Client: The target is a MarR family DNA-binding transcriptional regulator from Weissella soli: MENQNRELAEHVFQLTFEMMSILTKVAAEHDFSLTQLRLLGILRDRSPKMGEVANYLGLDKSSITGIITRSEKRGLVVRTPAPDDKRALIVSLTEKGQALDNEIMSQLLAIEAKYEVHLTVTEREQLHLLLHKFMNGNVDQNDLGRG

The starting design is a 91-residue minibinder: SKDEKEFEKLAKEAKELSKKVKNKEDREKLIELLKKELDILKKELGDSKEVRRLQWLLEQAIKNPDDFLEFSSLFIAEGSFIFETKIKSRR

Here is the predicted structure of the unmutated complex.
């Protein structure tokens, strides 16, 4: 039992590093920080206010402003007044930003598919359910819930 | 050993500081602690795959302040895991 828990922990850390390395490498190919890549993902289907973006990324407002400003200068995002409060700004992807996000998502899905090469369809479905249960069980308890 | 106790002291300091990082000076102080941890791991494990991964994480944390907390947190977690499984477990 203790050896099984150690082996699982080792695999979780190995997978985490591999995925972070892949995300950072893909981001670097597009001259992004990892946080800029995560910003595109957040904006994929929504136009949140600046404070909401900060909460999603777990960063303070000054850090978020810098990231959004750099993304805006690259033509990937735009800030506009919120419809319900002109003093607040919402953040949205531009057409260029959406196209780049789609390209990156295609790259990431292709890479992920290579990890599943030795799994049956049933095993992939089981892995999905187990990962969902694993991540929702104790992931957001106080030690890990920084966002 | 002496290096093991030093690593544990550095790791505790780094974890505590990581919760309080607010500015450039805090980031620089944490980076210094992580460099010392890395030096100990290099001494124990040489130019291993694990050491190169940790060095890469530290470089990413330094390279872009926007990513500092995420990469430094990963360094702290993986560094402690490597220490526990590859160095301390030899006993």
């Amino acid at each position: 039992m203790e050896n099984q828990n150690r082996e699982l922990a080792e695999h979780v850390f190995q997978l985490t590093f591999e995925m972070m390395s892949i995300l950072t490498k893909v981001a670097a190919e597009h001259d992004f920080s990892l946080t800029q890549l995560r910003l595109l993902g957040i904006l994929r289907d929504r136009s949140p206010k600046m404070g909401e973006v900060a909460n999603y990324l777990g960063l303070d407002k000054s850090s978020i402003t810098g990231i959004i400003t750099r993304s805006e200068k690259r033509g990937l995002v735009v800030r506009t007044p919120a419809p319900d409060d002109k003093r607040a700004l919402i953040v949205s992807l531009t057409e260029k930003g959406q196209a780049l996000d789609n390209e990156i998502m295609s790259q990431l899905l292709a890479i992920e598919a290579k990890y599943e090469v030795h799994l049956t369809v049933t095993e992939r479905e089981q892995l999905h359910l187990l990962l969902h249960k694993f991540m929702n069980g104790n992931v957001d308890q106080n030690d890990l819930g920084r966002g | 050993s002496k290096d093991e106790k030093e690593f544990e002291k550095l790791a505790k300091e780094a974890k505590e500081l990581s919760k309080k990082v607010k500015n450039k000076e805090d980031r620089e102080k944490l980076i210094e602690l992580l460099k010392k941890e890395l030096d100990i791991l290099k001494k124990e494990l040489g130019d291993s795959k694990e050491v190169r991964r940790l060095q890469w994480l530290l470089e990413q944390a330094i390279k872009n302040p926007d990513d500092f907390l995420e990469f430094s947190s990963l360094f702290i977690a993986e560094g402690s895991f490597i220490f526990e499984t590859k160095i301390k477990s030899r006993r």

How does it sit?

Consultant: The structures are computed rather than measured, so read every effect on binding as a prediction. On the binder's third helix, R53 and L57 lie against target F17, and W56 against target S21 and T24.

On its fourth helix, D66 and D67 hydrogen-bond around target T35, while D66 and E70 form salt bridges with target R70 and R38, respectively. Binder F71 and L74 together cover target M20, T24 and L34. Farther along, binder A77, E78 and F81 face the patch of target A9, E10, F13 and F17.

Client: Suppose the starting design acquires F81K. Which way would binding move?

Consultant: Downward, most likely. Binder F81 rests against target A9, E10 and F13, and with lysine there the candidate cannot be placed reliably. Lysine could in principle pair with target E10, but that apparently does not make up for the ring.

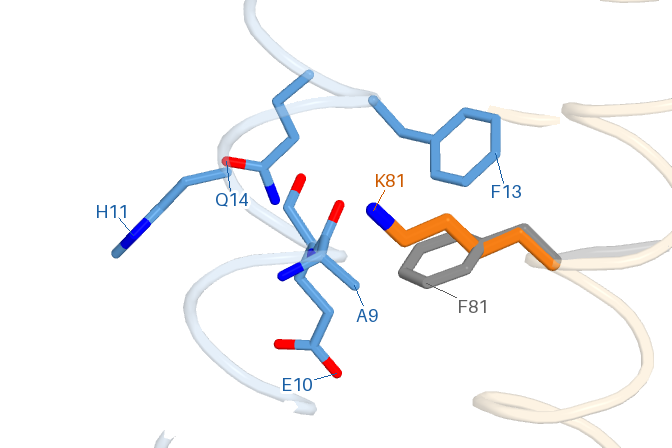
F81K overlaid on the earlier pose, with the old side chain gray, the new one orange and target residues, including A9, E10 and F13, blue. In every panel, a dashed line is a polar contact in that particular model; the discussion ignores those that don't recur across predictions.

Client: What happens to binding in the K19W candidate?

Consultant: It is predicted to go down. K19, on the binder's first helix, has no steady contact with the target, yet tryptophan there leaves the docking uncertain. The contacts do not explain this loss.

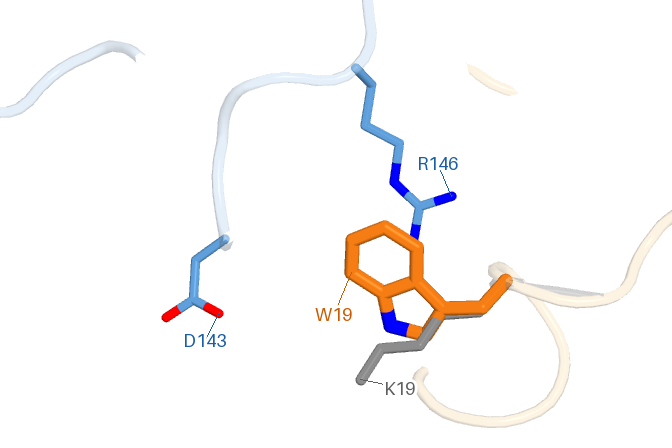
K19W overlaid on the earlier pose, with target D143 and R146.

Client: Is D67M harmful or helpful to the complex?

Consultant: Harmful, by prediction. Binder D67 sits against target S33 and L34, hydrogen-bonding to the backbone of L34 and T35 and to the T35 side chain. Methionine is a poor hydrogen-bond acceptor, which may be why no dependable arrangement emerges.

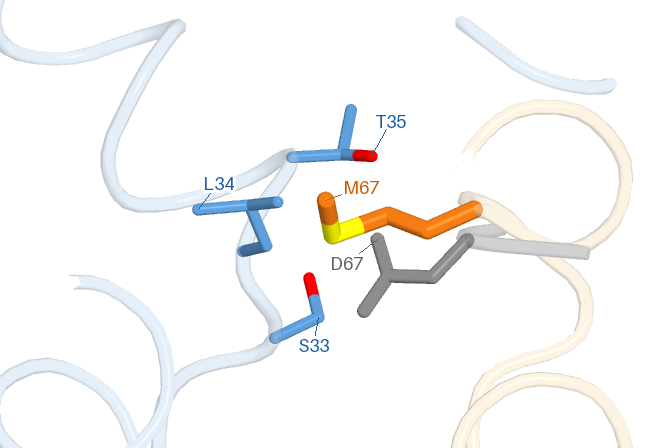
D67M overlaid on the earlier pose, with target S33, L34 and T35.

Client: Could F81G boost affinity for the target?

Consultant: No, it is expected to reduce binding. Glycine removes the whole side chain that meets target A9, E10 and F13, and the binder's position becomes unclear. Its flexibility may also weaken the fourth helix.

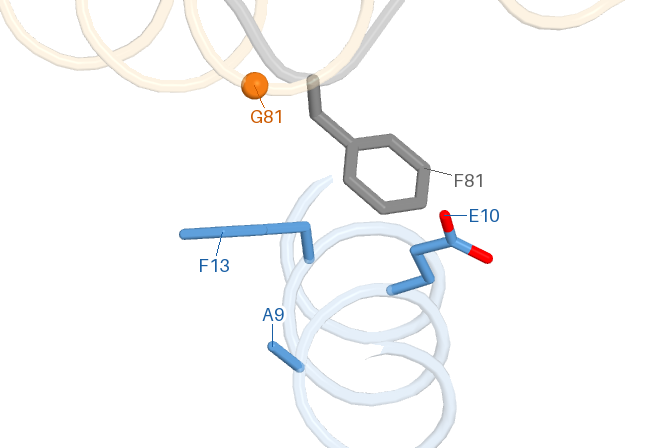
F81G, with target A9, E10 and F13.

Client: In which direction does E78D push binding?

Consultant: Downward in the prediction, so the starting design stays in place. Binder E78 touches target F17, whereas the aspartate candidate has no trustworthy fit. The charge is the same, so the shorter reach or aspartate's poorer suitability for helices may be responsible.

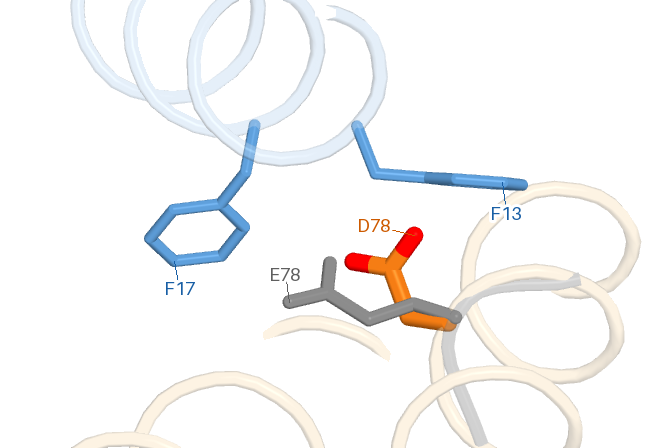
E78D overlaid on the earlier pose, with target F13 and F17.

Client: Does the E78W candidate bind more tightly than the best design so far?

Consultant: Yes, it is predicted to bind far more tightly. Where glutamate meets only target F17, tryptophan lies against both F13 and F17. A broad aromatic ring plausibly suits these phenylalanines better than an acid of either length. E78W is carried forward.

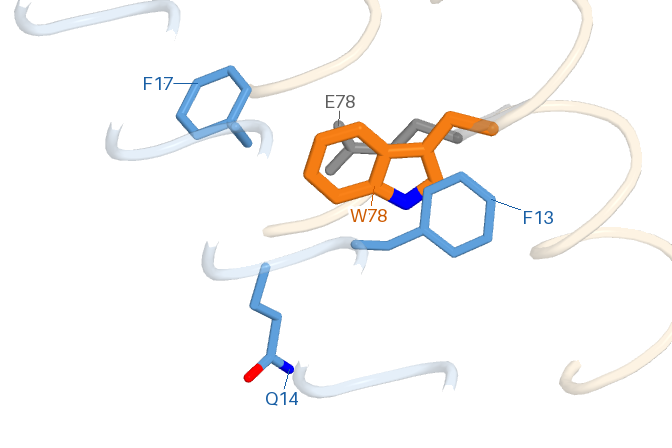
E78W, with target F13, Q14 and F17.

Client: If the best design so far acquires F71I, where would binding go?

Consultant: Sharply downward, the predictions say. In this design binder F71 nestles against target M20 and L34, and with isoleucine no convincing complex appears. Isoleucine is also hydrophobic, but its shorter, branched shape probably cannot fill the ring's space.

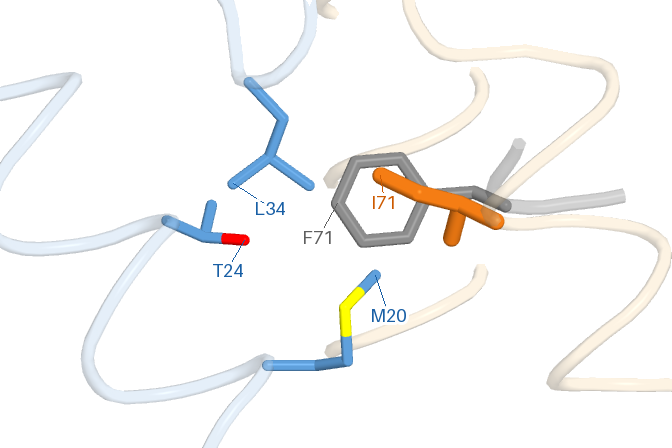
F71I, with target M20, T24 and L34.

Client: What becomes of binding with F81V?

Consultant: It is expected to fall. Valine keeps the contact with target F13 but loses those with A9 and E10. Together with lysine and glycine, this suggests that binder position 81 needs size as well as hydrophobicity.

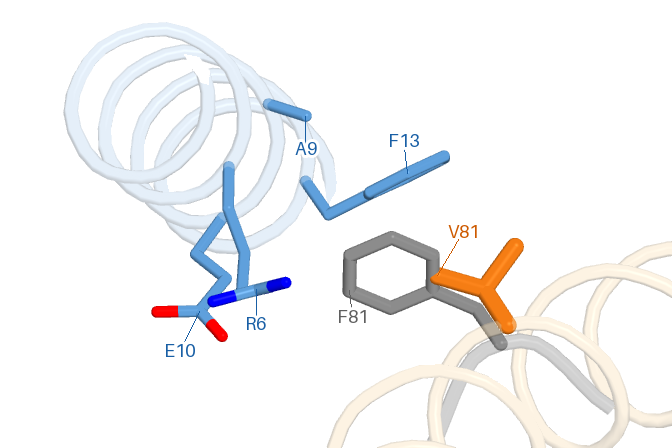
F81V, with target R6, A9, E10 and F13.

Client: Does W56F help or harm the complex?

Consultant: It is predicted to harm it. Binder W56 spans target F17, S21 and T24, while phenylalanine reaches only F17 and S21. Binder W78 also loses touch with target F17. The larger ring system seems to cover this stretch of helix better.

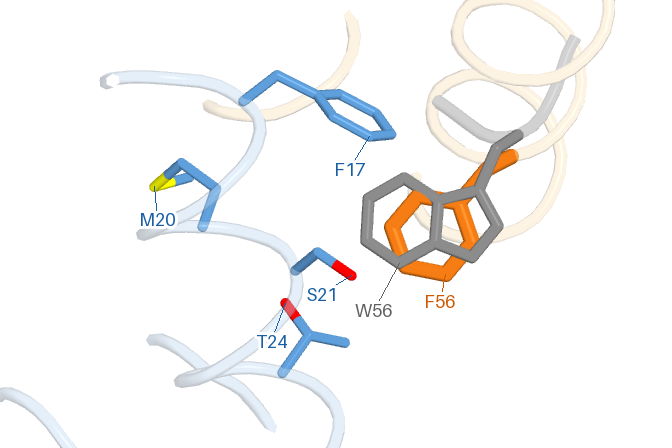
W56F, with target F17, M20, S21 and T24.

Client: Could D67Y strengthen binding?

Consultant: No, modelled binding drops steeply. Aspartate's hydrogen bonds to target L34 and T35 give way to an unresolved placement. A small carboxylate suits the exposed backbone NH groups at the start of a helix, and tyrosine's hydroxyl probably sits too far out to substitute.

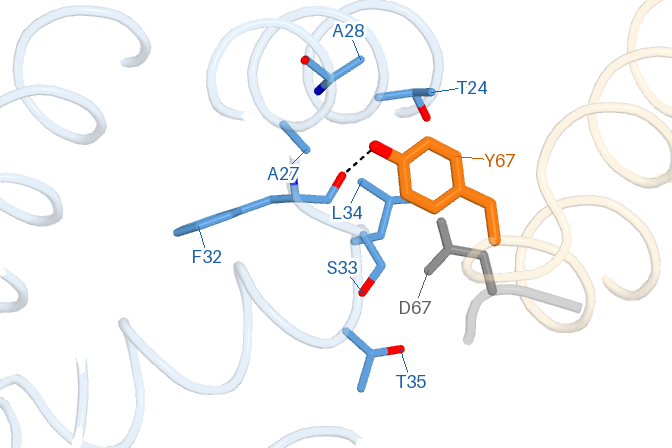
D67Y, with target residues including F32, S33, L34 and T35.

Client: Which way does R53Y move binding?

Consultant: Downward, as computed. Tyrosine leans on target F17 as arginine does, and binder L57 gains a contact with F17 too. The contacts do not account for the decline, but they show that an added contact need not mean a better design.

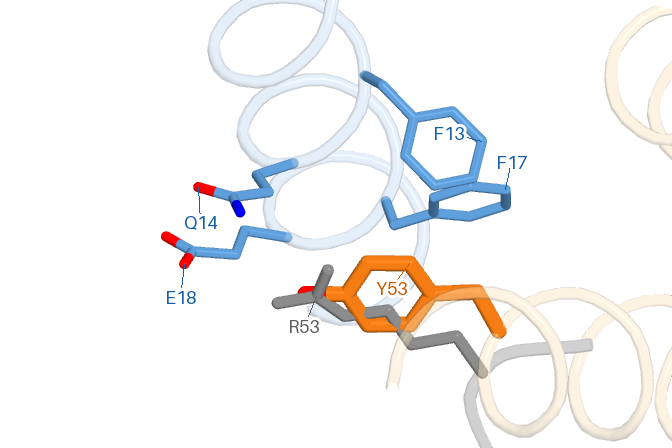
R53Y, with target F13, Q14, F17 and E18.

Client: Does the D66F candidate hold the target more tightly than the best design so far?

Consultant: No, far less tightly, by prediction. Binder D66 hydrogen-bonds to target S33 and forms a salt bridge with target R70. Phenylalanine keeps the backbone hydrogen bond to target T35 and lies against target G66, I67 and R70. That packing seems a poor exchange for the side chain's polar bonds.

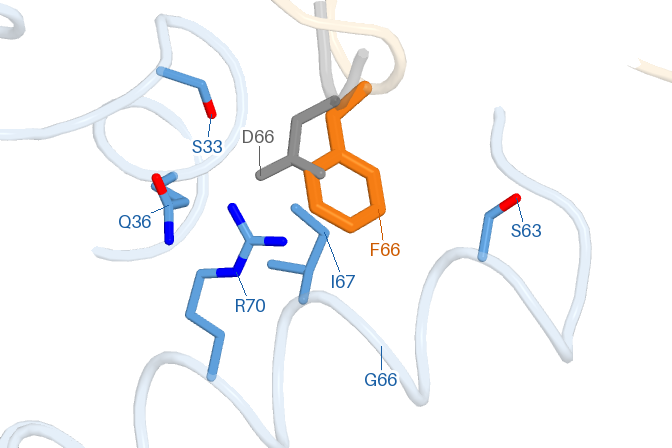
D66F, with target residues including S33, G66, I67 and R70.

Client: Imagine the best design so far with D67F. How would binding shift?

Consultant: A large drop is predicted. Phenylalanine cannot make aspartate's side-chain hydrogen bonds to target L34 and T35, and the binder finds no clear seat. As with methionine and tyrosine, bulk appears to be no substitute here.

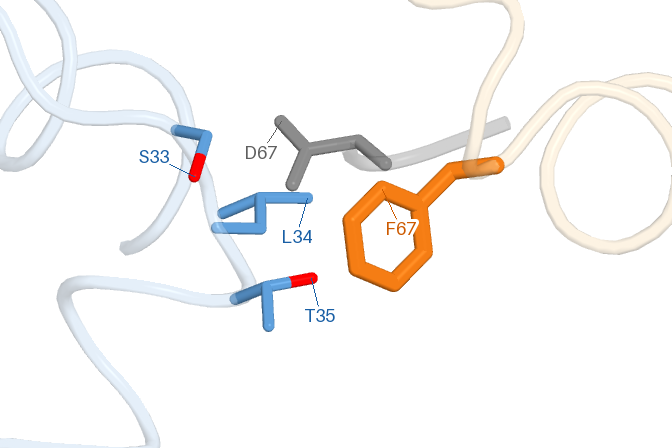
D67F, with target S33, L34 and T35.

Client: What happens to binding with R53F?

Consultant: It is expected to fall a long way. Binder R53 rests on target F17, but the phenylalanine candidate has no reliable orientation. Facing an aromatic residue is evidently not reason enough for a ring. Why this fares worse than tyrosine is unclear from the contacts.

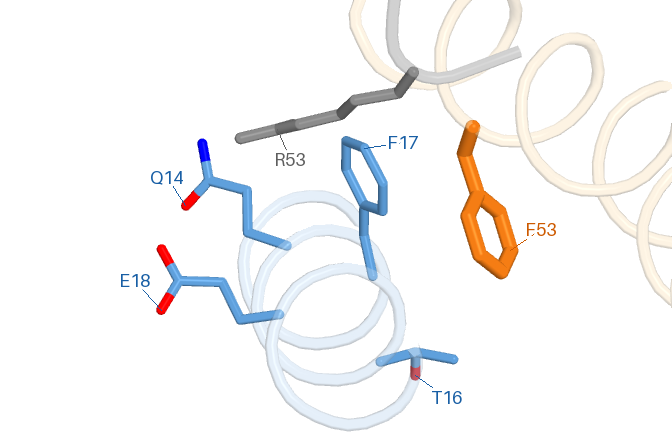
R53F, with target Q14, T16, F17 and E18.

Client: Is the R53M replacement helpful or harmful?

Consultant: Harmful, as modelled. Methionine preserves the contact with target F17, and binder E70 gains packing against target R38, but binder W78 comes away from F17. Every replacement for R53 removes its charge, so the charged tip may matter, although no salt bridge shows this.

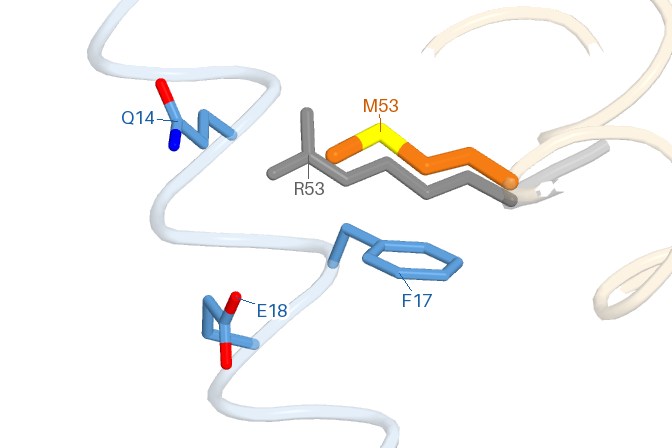
R53M, with target Q14, F17 and E18.

Client: Might D66P raise affinity?

Consultant: No, predicted binding is much weaker, and the binding geometry is left in doubt. Proline can supply neither aspartate's hydrogen bond to target S33 nor its salt bridge with target R70. Its ring may also constrain the binder's backbone beside target T35.

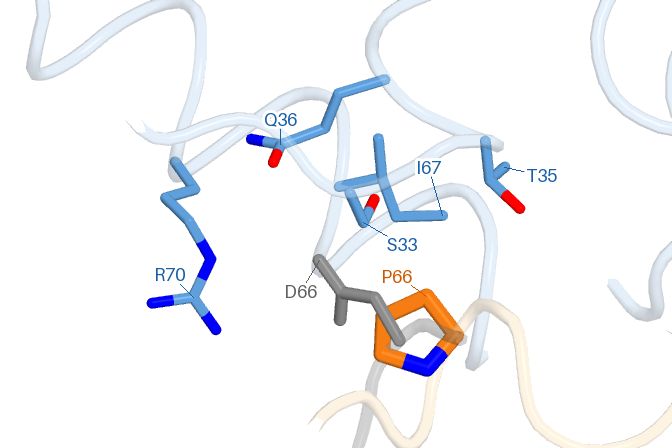
D66P, with target S33, T35, Q36, I67 and R70.

Client: In which direction does D66V take binding?

Consultant: Downward, according to the predictions. Valine retains the backbone hydrogen bond to target T35 and touches target T35 and I67, but the bonds to target S33 and R70 are gone. Elsewhere, binder L57 meets target F17 and binder E70 leaves target M20. The loss is milder than with phenylalanine or proline, but again points to the carboxylate.

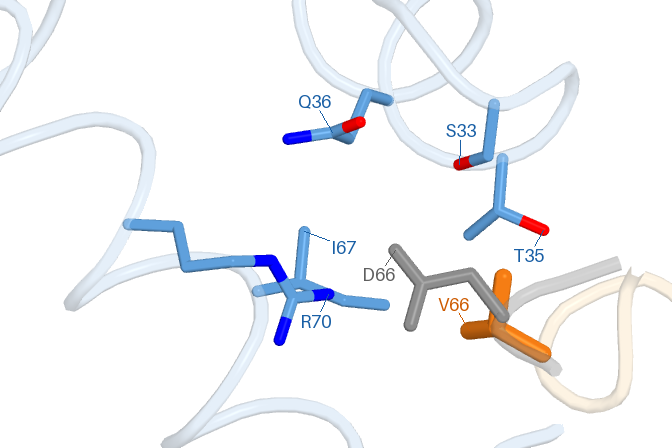
D66V, with target S33, T35, Q36, I67 and R70.

Client: Does the L57Y candidate bind more tightly than the best design so far?

Consultant: Yes, tighter binding is predicted, and L57Y is kept. In the E78W design, binder L57 has no consistent target contact. Tyrosine reaches target F17 and M20 and hydrogen-bonds to the F17 backbone, so its length and hydroxyl both look useful.

The binder also shifts. Its E50, R53 and L54 come against target F13, while its W78 loses target F17 and its F81 loses target F13. The gain may owe something to this rearrangement as well.

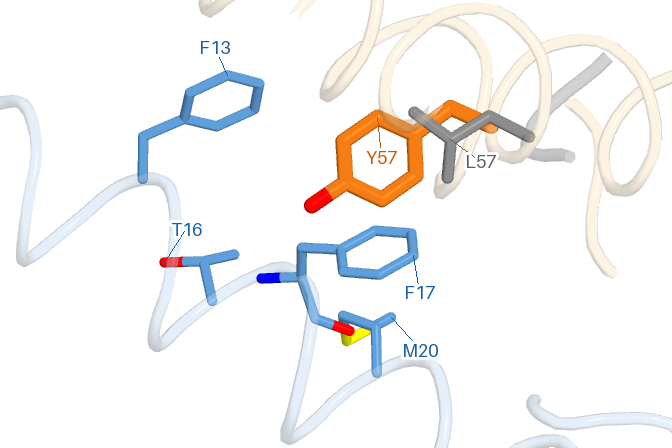
L57Y, with target F13, T16, F17 and M20.

Client: Which design comes out best overall?

Consultant: E78W+L57Y, which has a confidently modelled interface and is predicted to bind far better than the start. Its sequence is: SKDEKEFEKLAKEAKELSKKVKNKEDREKLIELLKKELDILKKELGDSKEVRRLQWYLEQAIKNPDDFLEFSSLFIAWGSFIFETKIKSRR

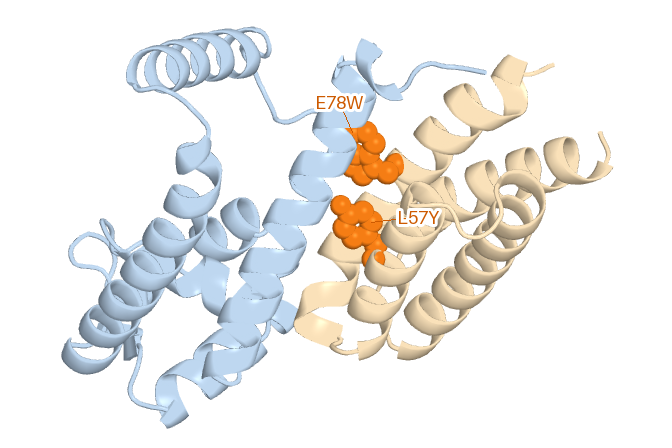
The final complex, with the target pale blue, the binder pale orange and the E78W+L57Y side chains as orange spheres.

Client: So what does this target want from a binder?

Consultant: The predictions favor large aromatic side chains along the target helix that carries F13, F17 and M20. In the final design, binder W78 covers target V12 and F13, Y57 bonds to the backbone of target F17, and W56 stretches from target F17 to T24. Binder F71 meets target M20 and L34, while F81 lies on target A9 and E10. The smaller replacements at binder positions 56, 71 and 81 all lower predicted binding.

They also favor a polar anchor around target S33 to T35, with binder D67 bonding to the backbone there and D66 to target S33 and R70. Salt bridges from binder E70 to target R38 and from binder K86 to target E10 are present too, though no replacement tests them.

The predictions argue against trading either aspartate for a hydrophobic side chain, or binder R53 for a ring or methionine. They favor added bulk where a side chain makes little use of a nearby hydrophobic surface, as at binder positions 57 and 78, with the polar anchor left intact.